The target is a cytosolic protein from Bacilli, or possibly one domain of it.

Target sequence: MKTFYDVQQLLKRFGMIVYTGNRLGDLELMEEELQEIYEMKMLEQDNYLVAKMILRNEISRERDKHESNN

Starting antibody Fv, with its heavy chain (HC) and light chain (LC) each numbered sequentially: VH: QVQLQESGPGLVKPSETLSLTCTVSGGSISGAKLTWIRQPPGKGLEWIGYIVDGGSPNYNPSLKSRVTISVDTSKSQFSLKLSSVTAADTAVYYCATRQYDRGRGYVRTGVWGHGTTVTVSS VL: DIQMTQSPSSVSASVGDRVTITCRASQGIYSFLAWYQQKPGKAPKLLIYAARRLQSGVPSRFSGSGSGTDFTLTISSLQPEDFATYYCQQKYNGTATFGQGTKVEIK

Predicted structure:
Amino acid sequence: MKTFYDVQQLLKRFGMIVYTGNRLGDLELMEEELQEIYEMKMLEQDNYLVAKMILRNEISRERDKHESNN
Amino acid sequence: QVQLQESGPGLVKPSETLSLTCTVSGGSISGAKLTWIRQPPGKGLEWIGYIVDGGSPNYNPSLKSRVTISVDTSKSQFSLKLSSVTAADTAVYYCATRQYDRGRGYVRTGVWGHGTTVTVSS
Amino acid sequence: DIQMTQSPSSVSASVGDRVTITCRASQGIYSFLAWYQQKPGKAPKLLIYAARRLQSGVPSRFSGSGSGTDFTLTISSLQPEDFATYYCQQKYNGTATFGQGTKVEIK
């Protein structure tokens, strides 16, 4: 687990359907699915923590684009 | 199609243990998130806790000392026990499930039971 | 423990009105927020998940917005079947606290 692509592939295995109308909203949905998979014992803690960090970095980057885009 | 039915005594005496069973039909409960929720008369919803089969339960901290949730996968059932009940535990009790269909492309599903009324009274 | 506060506690409205319900979390919960509709004698029905995602089969007059601590459910044009009680629920970090509910009544 190293990249955002790895997180996408993980969630794709769990049937995540990407809704492409709002990237920030899609990233936030990915966070909810990741937490659910972890709570349901389908993902080990170490992988969960790394994937969670990757997603939060992507969300932060996406929010910075919206705030600095003039 | 997954269906849930709550069952158990509708009347429980104060200080005794409330015991309910949720029977799941039309699907397996293995790997499902199995949840209990309650609603006192005229009041809002209160989450009680959940369990995933083979895992430790997660309980509402305000109820944790009195709550036990358990699973019997061979009967497709899960249960709630709430000890030392008082009139404040009078409510409609709901069970609910959520799980991923492990077929092609996982599909998350969530189903609620119809609810069962439990009255705590002398 | 995450507290969820809904506002208002009730609203009287007419068919065709726009209704807005707010929900505030006592701490940041990102977008781990769901909205439910409950009619008397029935189990709650999921309307919105992940703060803004419409559940399948839910009419498009329902919409959700917000992230962090402040969330809104909007009914753009109230219909007779929408008179019910609405609950928000946080789903952050393995707990699932509900708000106290907002009753939408016939004016």

All structures and binding effects described here are computed predictions, not laboratory measurements.

With N to Y at LC position 93, does the binder become less sticky toward the target? Yes, it is predicted to be less sticky. LC N93, in CDR-L3, only grazes target Q35, E39 and K52. The tyrosine candidate cannot be placed reliably on the target, so its contacts are unknown. The larger ring may be hard to accommodate here. The starting sequence remains the working design.

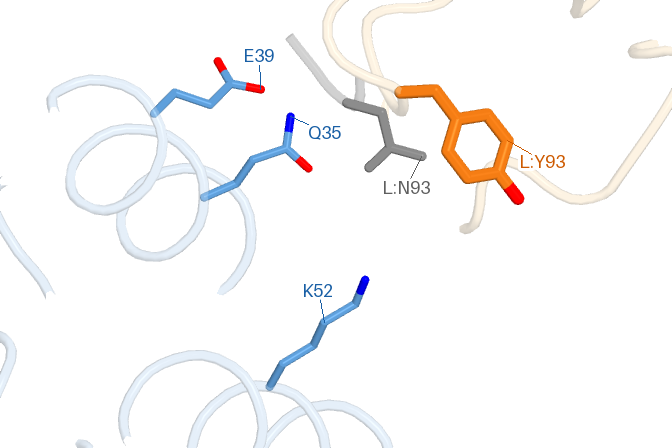
N to Y at LC position 93, with the old side chain in gray, the new one in orange, and target Q35, E39 and K52 in blue. The close-ups each come from a single predicted structure, whose polar contacts are dashed; the text counts only contacts that most of the models share.

Does the candidate with R to Y at LC position 53 gain or lose affinity? It loses predicted affinity and is set aside. From CDR-L2, LC R53 forms a salt bridge with target D26 and a hydrogen bond to the backbone of target G25. No dependable binding arrangement emerges with tyrosine, whose long, rigid ring system may fit this spot poorly.

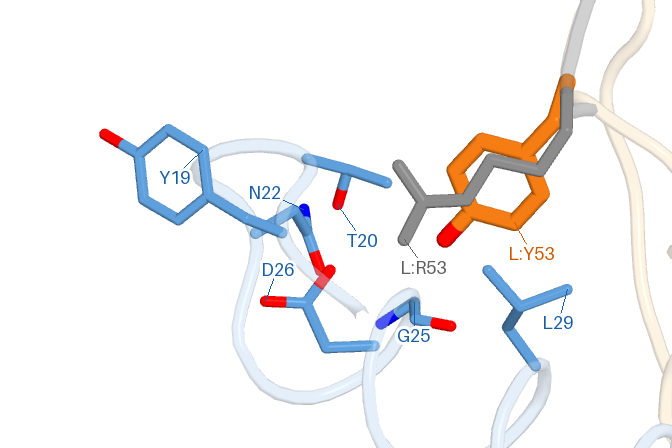
R to Y at LC position 53, near target G25, D26 and L29.

Suppose R to S at LC position 52, together with R to N at LC position 53, is said to make a better binder. Do you agree? Disagree; it is modelled to bind worse, and neither mutation is kept. These CDR-L2 arginines pair with target E28 and D26, respectively. Two short, neutral replacements cannot form those salt bridges, which may explain the loss, but the candidate's placement is uncertain and the two effects cannot be separated here.

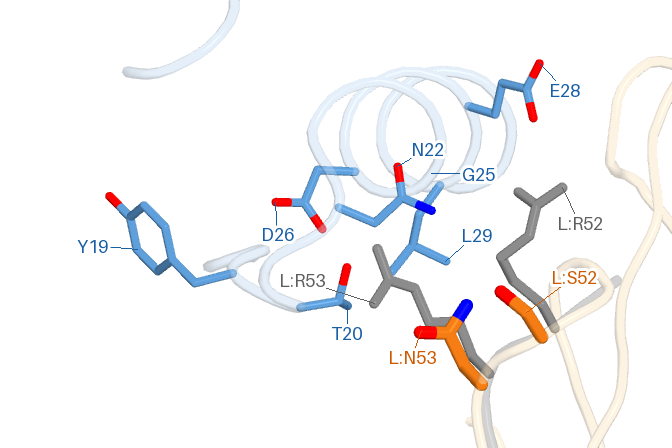
R to S at LC position 52 and R to N at LC position 53, near target G25, D26 and E28.

Is it true that G to N at HC position 31 would impair recognition of the target? No, recognition is predicted to improve, and this candidate becomes the working design. HC G31, in CDR-H1, brushes target M40 and M42, while the asparagine only brushes M42. The contacts do not explain the gain. Replacing a flexible glycine might steady the loop, though that is conjecture.

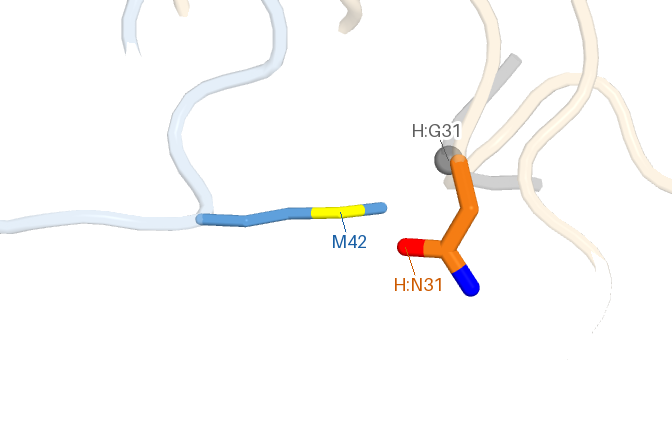
G to N at HC position 31, beside target M42.

Does Y to F at LC position 30 make the binder less sticky? No, it is predicted to be about equally sticky, so the working design keeps its tyrosine. In CDR-L1, LC Y30 rests against target R56 and hydrogen-bonds to it. Phenylalanine preserves the packing but lacks the hydroxyl for that bond, and elsewhere LC R53 picks up contact with target T20. The hydrogen bond appears to contribute little.

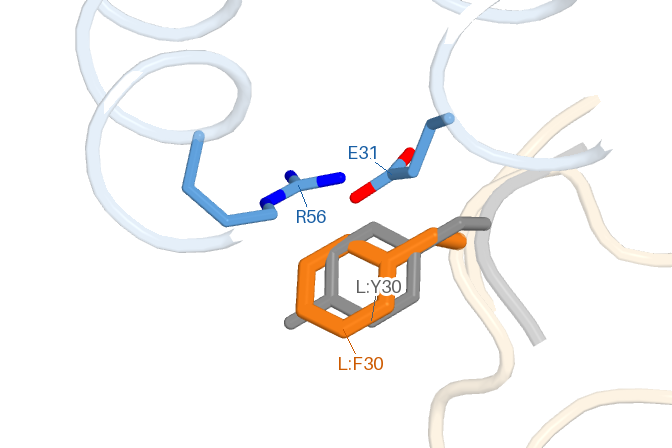
Y to F at LC position 30, with target E31 and R56.

Can you tell whether Y to L at HC position 50 raises or lowers affinity? It lowers predicted affinity sharply, and the tyrosine stays. HC Y50, in CDR-H2, makes only glancing contact with target E39, and the leucine candidate has no trustworthy placement. So faint a contact does not account for so large a loss. Perhaps the ring supports neighboring binder loops.

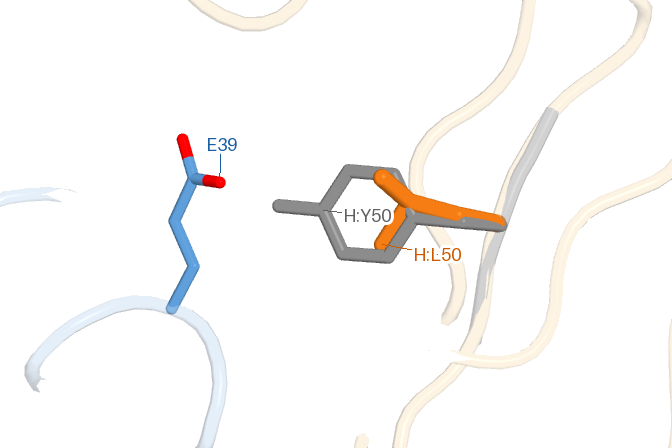
Y to L at HC position 50, overlaid on the earlier design's pose near target E39.

Would you agree that F to Y at LC position 32 plus A to E at LC position 50 beats the working design? Disagree; the pair is computed to bind far worse and is dropped. LC F32, in CDR-L1, lies against target E31, E32 and Q35, while LC A50, in CDR-L2, hydrogen-bonds through its backbone to target E32. The new contacts cannot be assigned with confidence. A glutamate could be repelled by this acidic helix, and an added hydroxyl could crowd it, but neither mutation is tested alone.

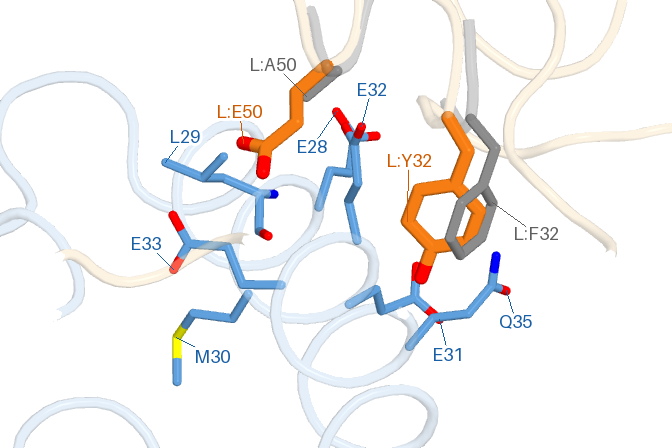
F to Y at LC position 32 and A to E at LC position 50, overlaid on the earlier design's pose near target E28, E31, E32 and Q35.

Y to P at HC position 100, combined with A to G at LC position 50, would impair recognition: true or false? True, predicted recognition suffers, and the working design is unchanged. HC Y100, in CDR-H3, nestles against the hydrophobic target residues F14, M40 and M42, and LC A50 makes its backbone bond to target E32. The candidate finds no convincing position on the target. Proline removes the aromatic surface and constrains the backbone, while glycine may loosen CDR-L2, so either could be responsible.

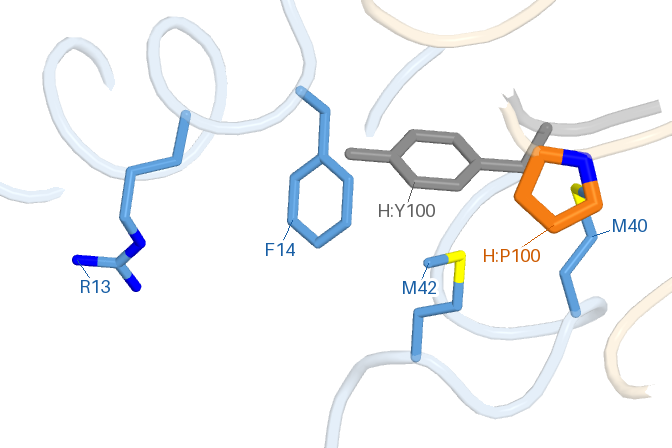
Y to P at HC position 100, with target F14, M40 and M42.

With Y to E at LC position 30 and R to Y at LC position 53, is the binder less sticky? Yes, it is expected to be less sticky, and both mutations are discarded. In the working design, LC Y30 packs and hydrogen-bonds with target R56, while LC R53 pairs with target D26 and leans on L29. Where the replacements sit is unresolved. Tyrosine at LC position 53 is already unfavorable alone in the starting design, so this result says little about the glutamate.

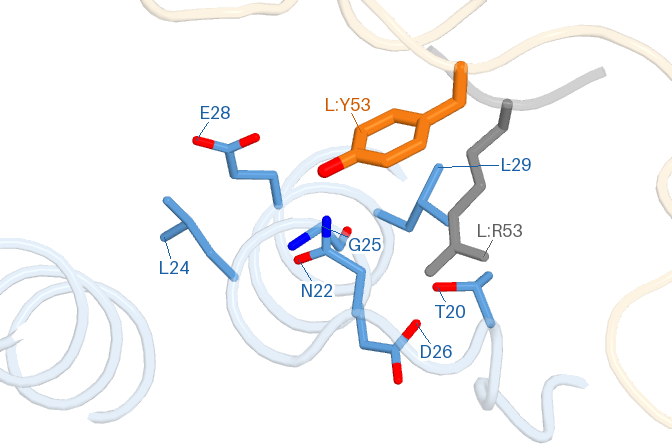
R to Y at LC position 53, among target G25, D26, E28 and L29.

Is affinity gained or lost with R to H at LC position 53? Neither; predicted affinity is about unchanged, and arginine is retained. Histidine gives up the salt bridge to target D26 but keeps contact with L29, sits against G25 and hydrogen-bonds to the G25 backbone. Elsewhere, LC Y30 loses its hydrogen bond to target R56. The salt bridge seems replaceable when another side chain fits closely and supplies a polar contact of its own.

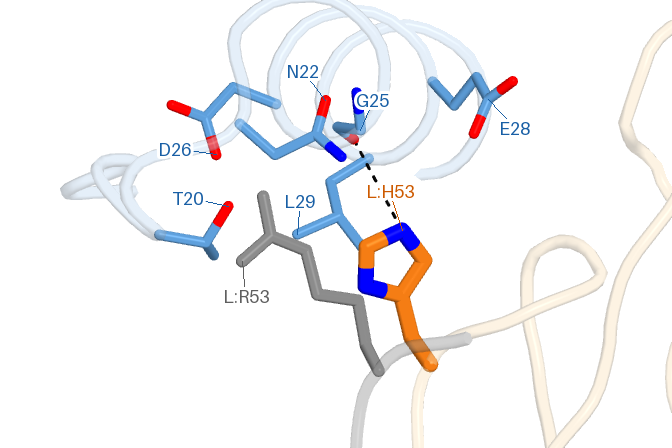
R to H at LC position 53, near target G25, D26 and L29.

The next claim is that R to S at LC position 52, on its own, gives a better binder. Agree or disagree? Disagree; modelled binding is worse, so LC R52 stays. The arginine forms a salt bridge with target E28, and with serine the complex is no longer well defined. This isolated mutation suggests that a long, positive side chain reaching E28 matters.

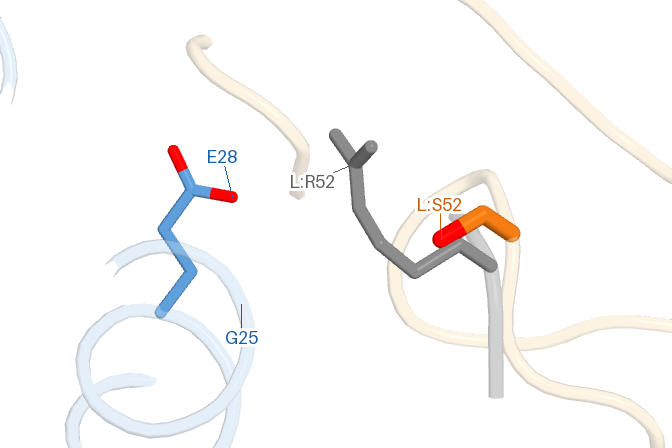
R to S at LC position 52, with target G25 and E28.

Is it true that Y to R at LC position 30 would harm recognition? Not true; predicted recognition improves greatly, and the mutation joins the working design. Arginine gives up the tyrosine's hydrogen bond to target R56 but still lies against that residue, and it adds both packing and a salt bridge with target E31. Its charge comes close to the like charges of target R56 and R63. Since phenylalanine changes little here, the likely source of the gain is the pairing with E31, which apparently outweighs that repulsion.

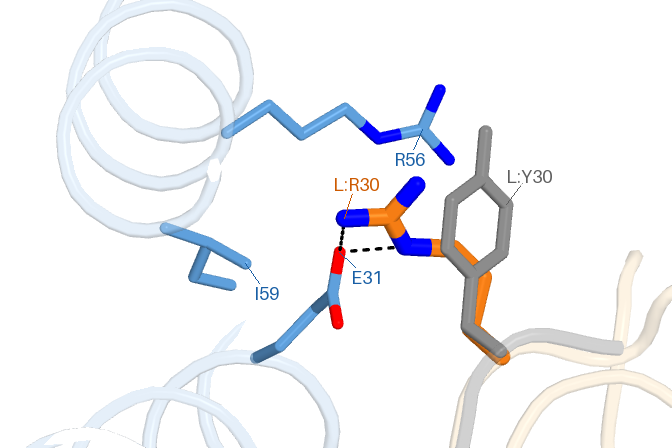
Y to R at LC position 30, with target E31, R56 and I59.

Do S to N at HC position 56 and A to N at LC position 50 together leave the binder less sticky? No, it is predicted to become stickier, and both are carried forward. HC position 56, in CDR-H2, has no lasting target contact with either residue. LC A50 touches target L29 and bonds through its backbone to E32. LC N50 keeps the L29 packing and hydrogen-bonds to target E32 and to the backbones of E28 and L29. Elsewhere, HC N31 settles against target M42, HC Y50 loses its packing with target E39, and LC S31 loses a hydrogen bond to target E28. The bonds made by the neutral amide of LC N50 offer a plausible explanation, but neither mutation can be credited alone.

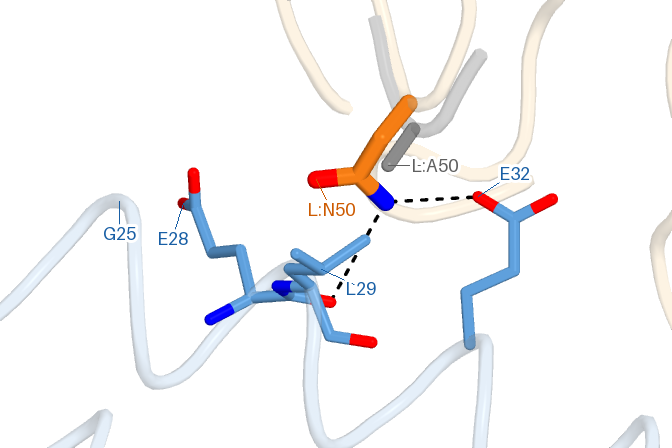
A to N at LC position 50, with target E28, L29 and E32.

Does the candidate with G to R at LC position 94 gain or lose affinity? Neither; computed affinity is much the same, and glycine remains. LC G94, in CDR-L3, makes a backbone hydrogen bond to target E39, whereas arginine merely skims target Y38 and E39. A backbone bond to target Q35 also passes from LC N93 to LC Y92. No salt bridge forms, which suggests that simply placing a positive charge near an acid is not enough.

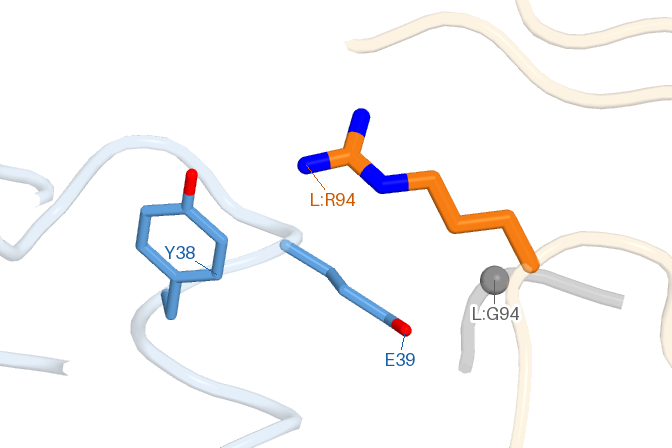
G to R at LC position 94, beside target Y38 and E39.

Would you agree that G to D at HC position 105 with F to L at LC position 32 improves on the working design? Disagree; predicted binding is far worse, and neither is adopted. HC G105, in CDR-H3, lightly touches target F14 and G15, while the aspartate rests on target R13. Where LC F32 spans target E31, E32 and Q35, leucine reaches only E32.

The binder also shifts on the target. HC N31 gains hydrogen bonds to the backbones of target M40 and K41, and HC Y50 gains one to target E39. Packing is lost between HC V52 and target K41, HC Y106 and target M16, and LC R30 and target E31. The lost packing may outweigh the new bonds, although either mutation could drive the shift.

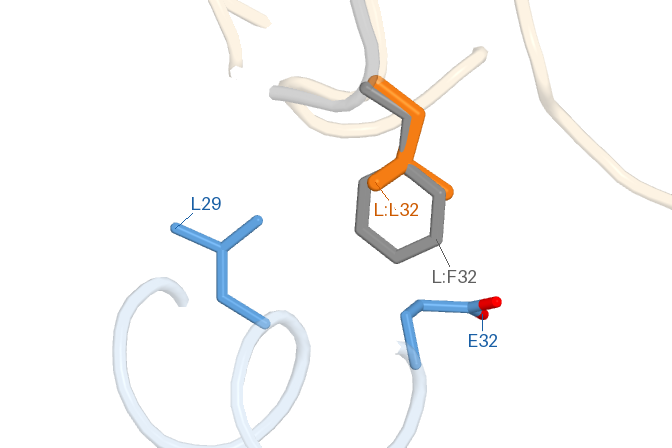
F to L at LC position 32, with the old binder overlaid on the new pose near target L29 and E32.

G to Y at LC position 94 would impair recognition: true or false? False; predicted recognition holds about steady, and the working design keeps glycine. Tyrosine preserves the backbone hydrogen bond to target E39 and adds packing against it, while LC N93 loses its backbone bond to target Q35. The changes may offset each other, or the side chain here may simply matter little.

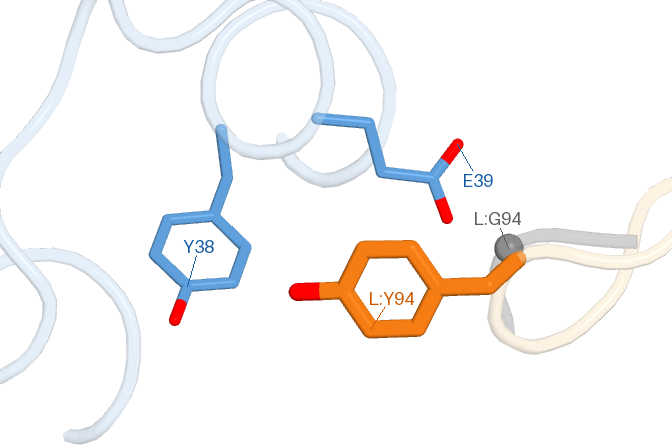
G to Y at LC position 94, beside target Y38 and E39.

The best design overall carries G to N at HC position 31, S to N at HC position 56, Y to R at LC position 30 and A to N at LC position 50. It is predicted to bind far better than the start, and its interface is modelled with confidence.

Final sequence: VH: QVQLQESGPGLVKPSETLSLTCTVSGGSISNAKLTWIRQPPGKGLEWIGYIVDGGNPNYNPSLKSRVTISVDTSKSQFSLKLSSVTAADTAVYYCATRQYDRGRGYVRTGVWGHGTTVTVSS VL: DIQMTQSPSSVSASVGDRVTITCRASQGIRSFLAWYQQKPGKAPKLLIYNARRLQSGVPSRFSGSGSGTDFTLTISSLQPEDFATYYCQQKYNGTATFGQGTKVEIK

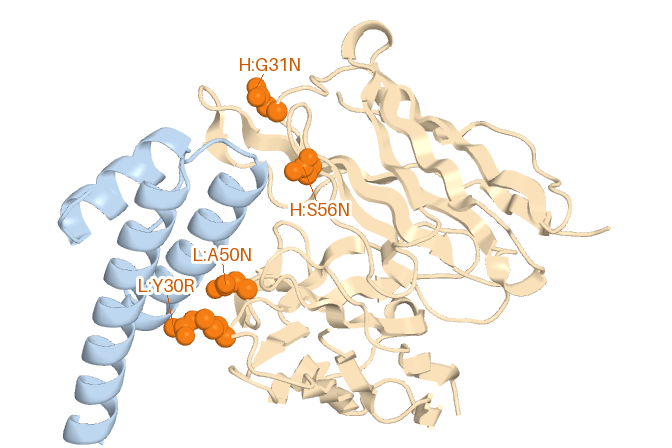
The whole final complex, with the target in pale blue, the binder in pale orange and the side chains that differ from the start as orange spheres.

The predictions favor a binder that meets this target's acidic helical surface with well-placed positive side chains. LC R30 pairs with target E31, LC R52 with E28 and LC R53 with D26, although histidine serves about as well at LC position 53. HC K33 pairs with target E36 and E39, and HC R108 with E33, but neither is tested by mutation.

The favored design also keeps aromatic rings: HC Y100 on target F14, M40 and M42, HC Y106 on target M16 and E33, and LC F32 across target E31, E32 and Q35. Their importance is inferred from contacts and, for HC Y100 and LC F32, from paired mutations. HC Y50 is strongly preferred to leucine despite its limited target contact. Asparagine is favored at HC position 31 and, as a pair, at LC position 50 and HC position 56, while LC position 94 accepts large side chains without benefit.

The predictions argue against serine at LC position 52 and tyrosine at LC positions 53 or 93. They also suggest caution with added acids: every candidate that introduces one fares worse, though always alongside another mutation.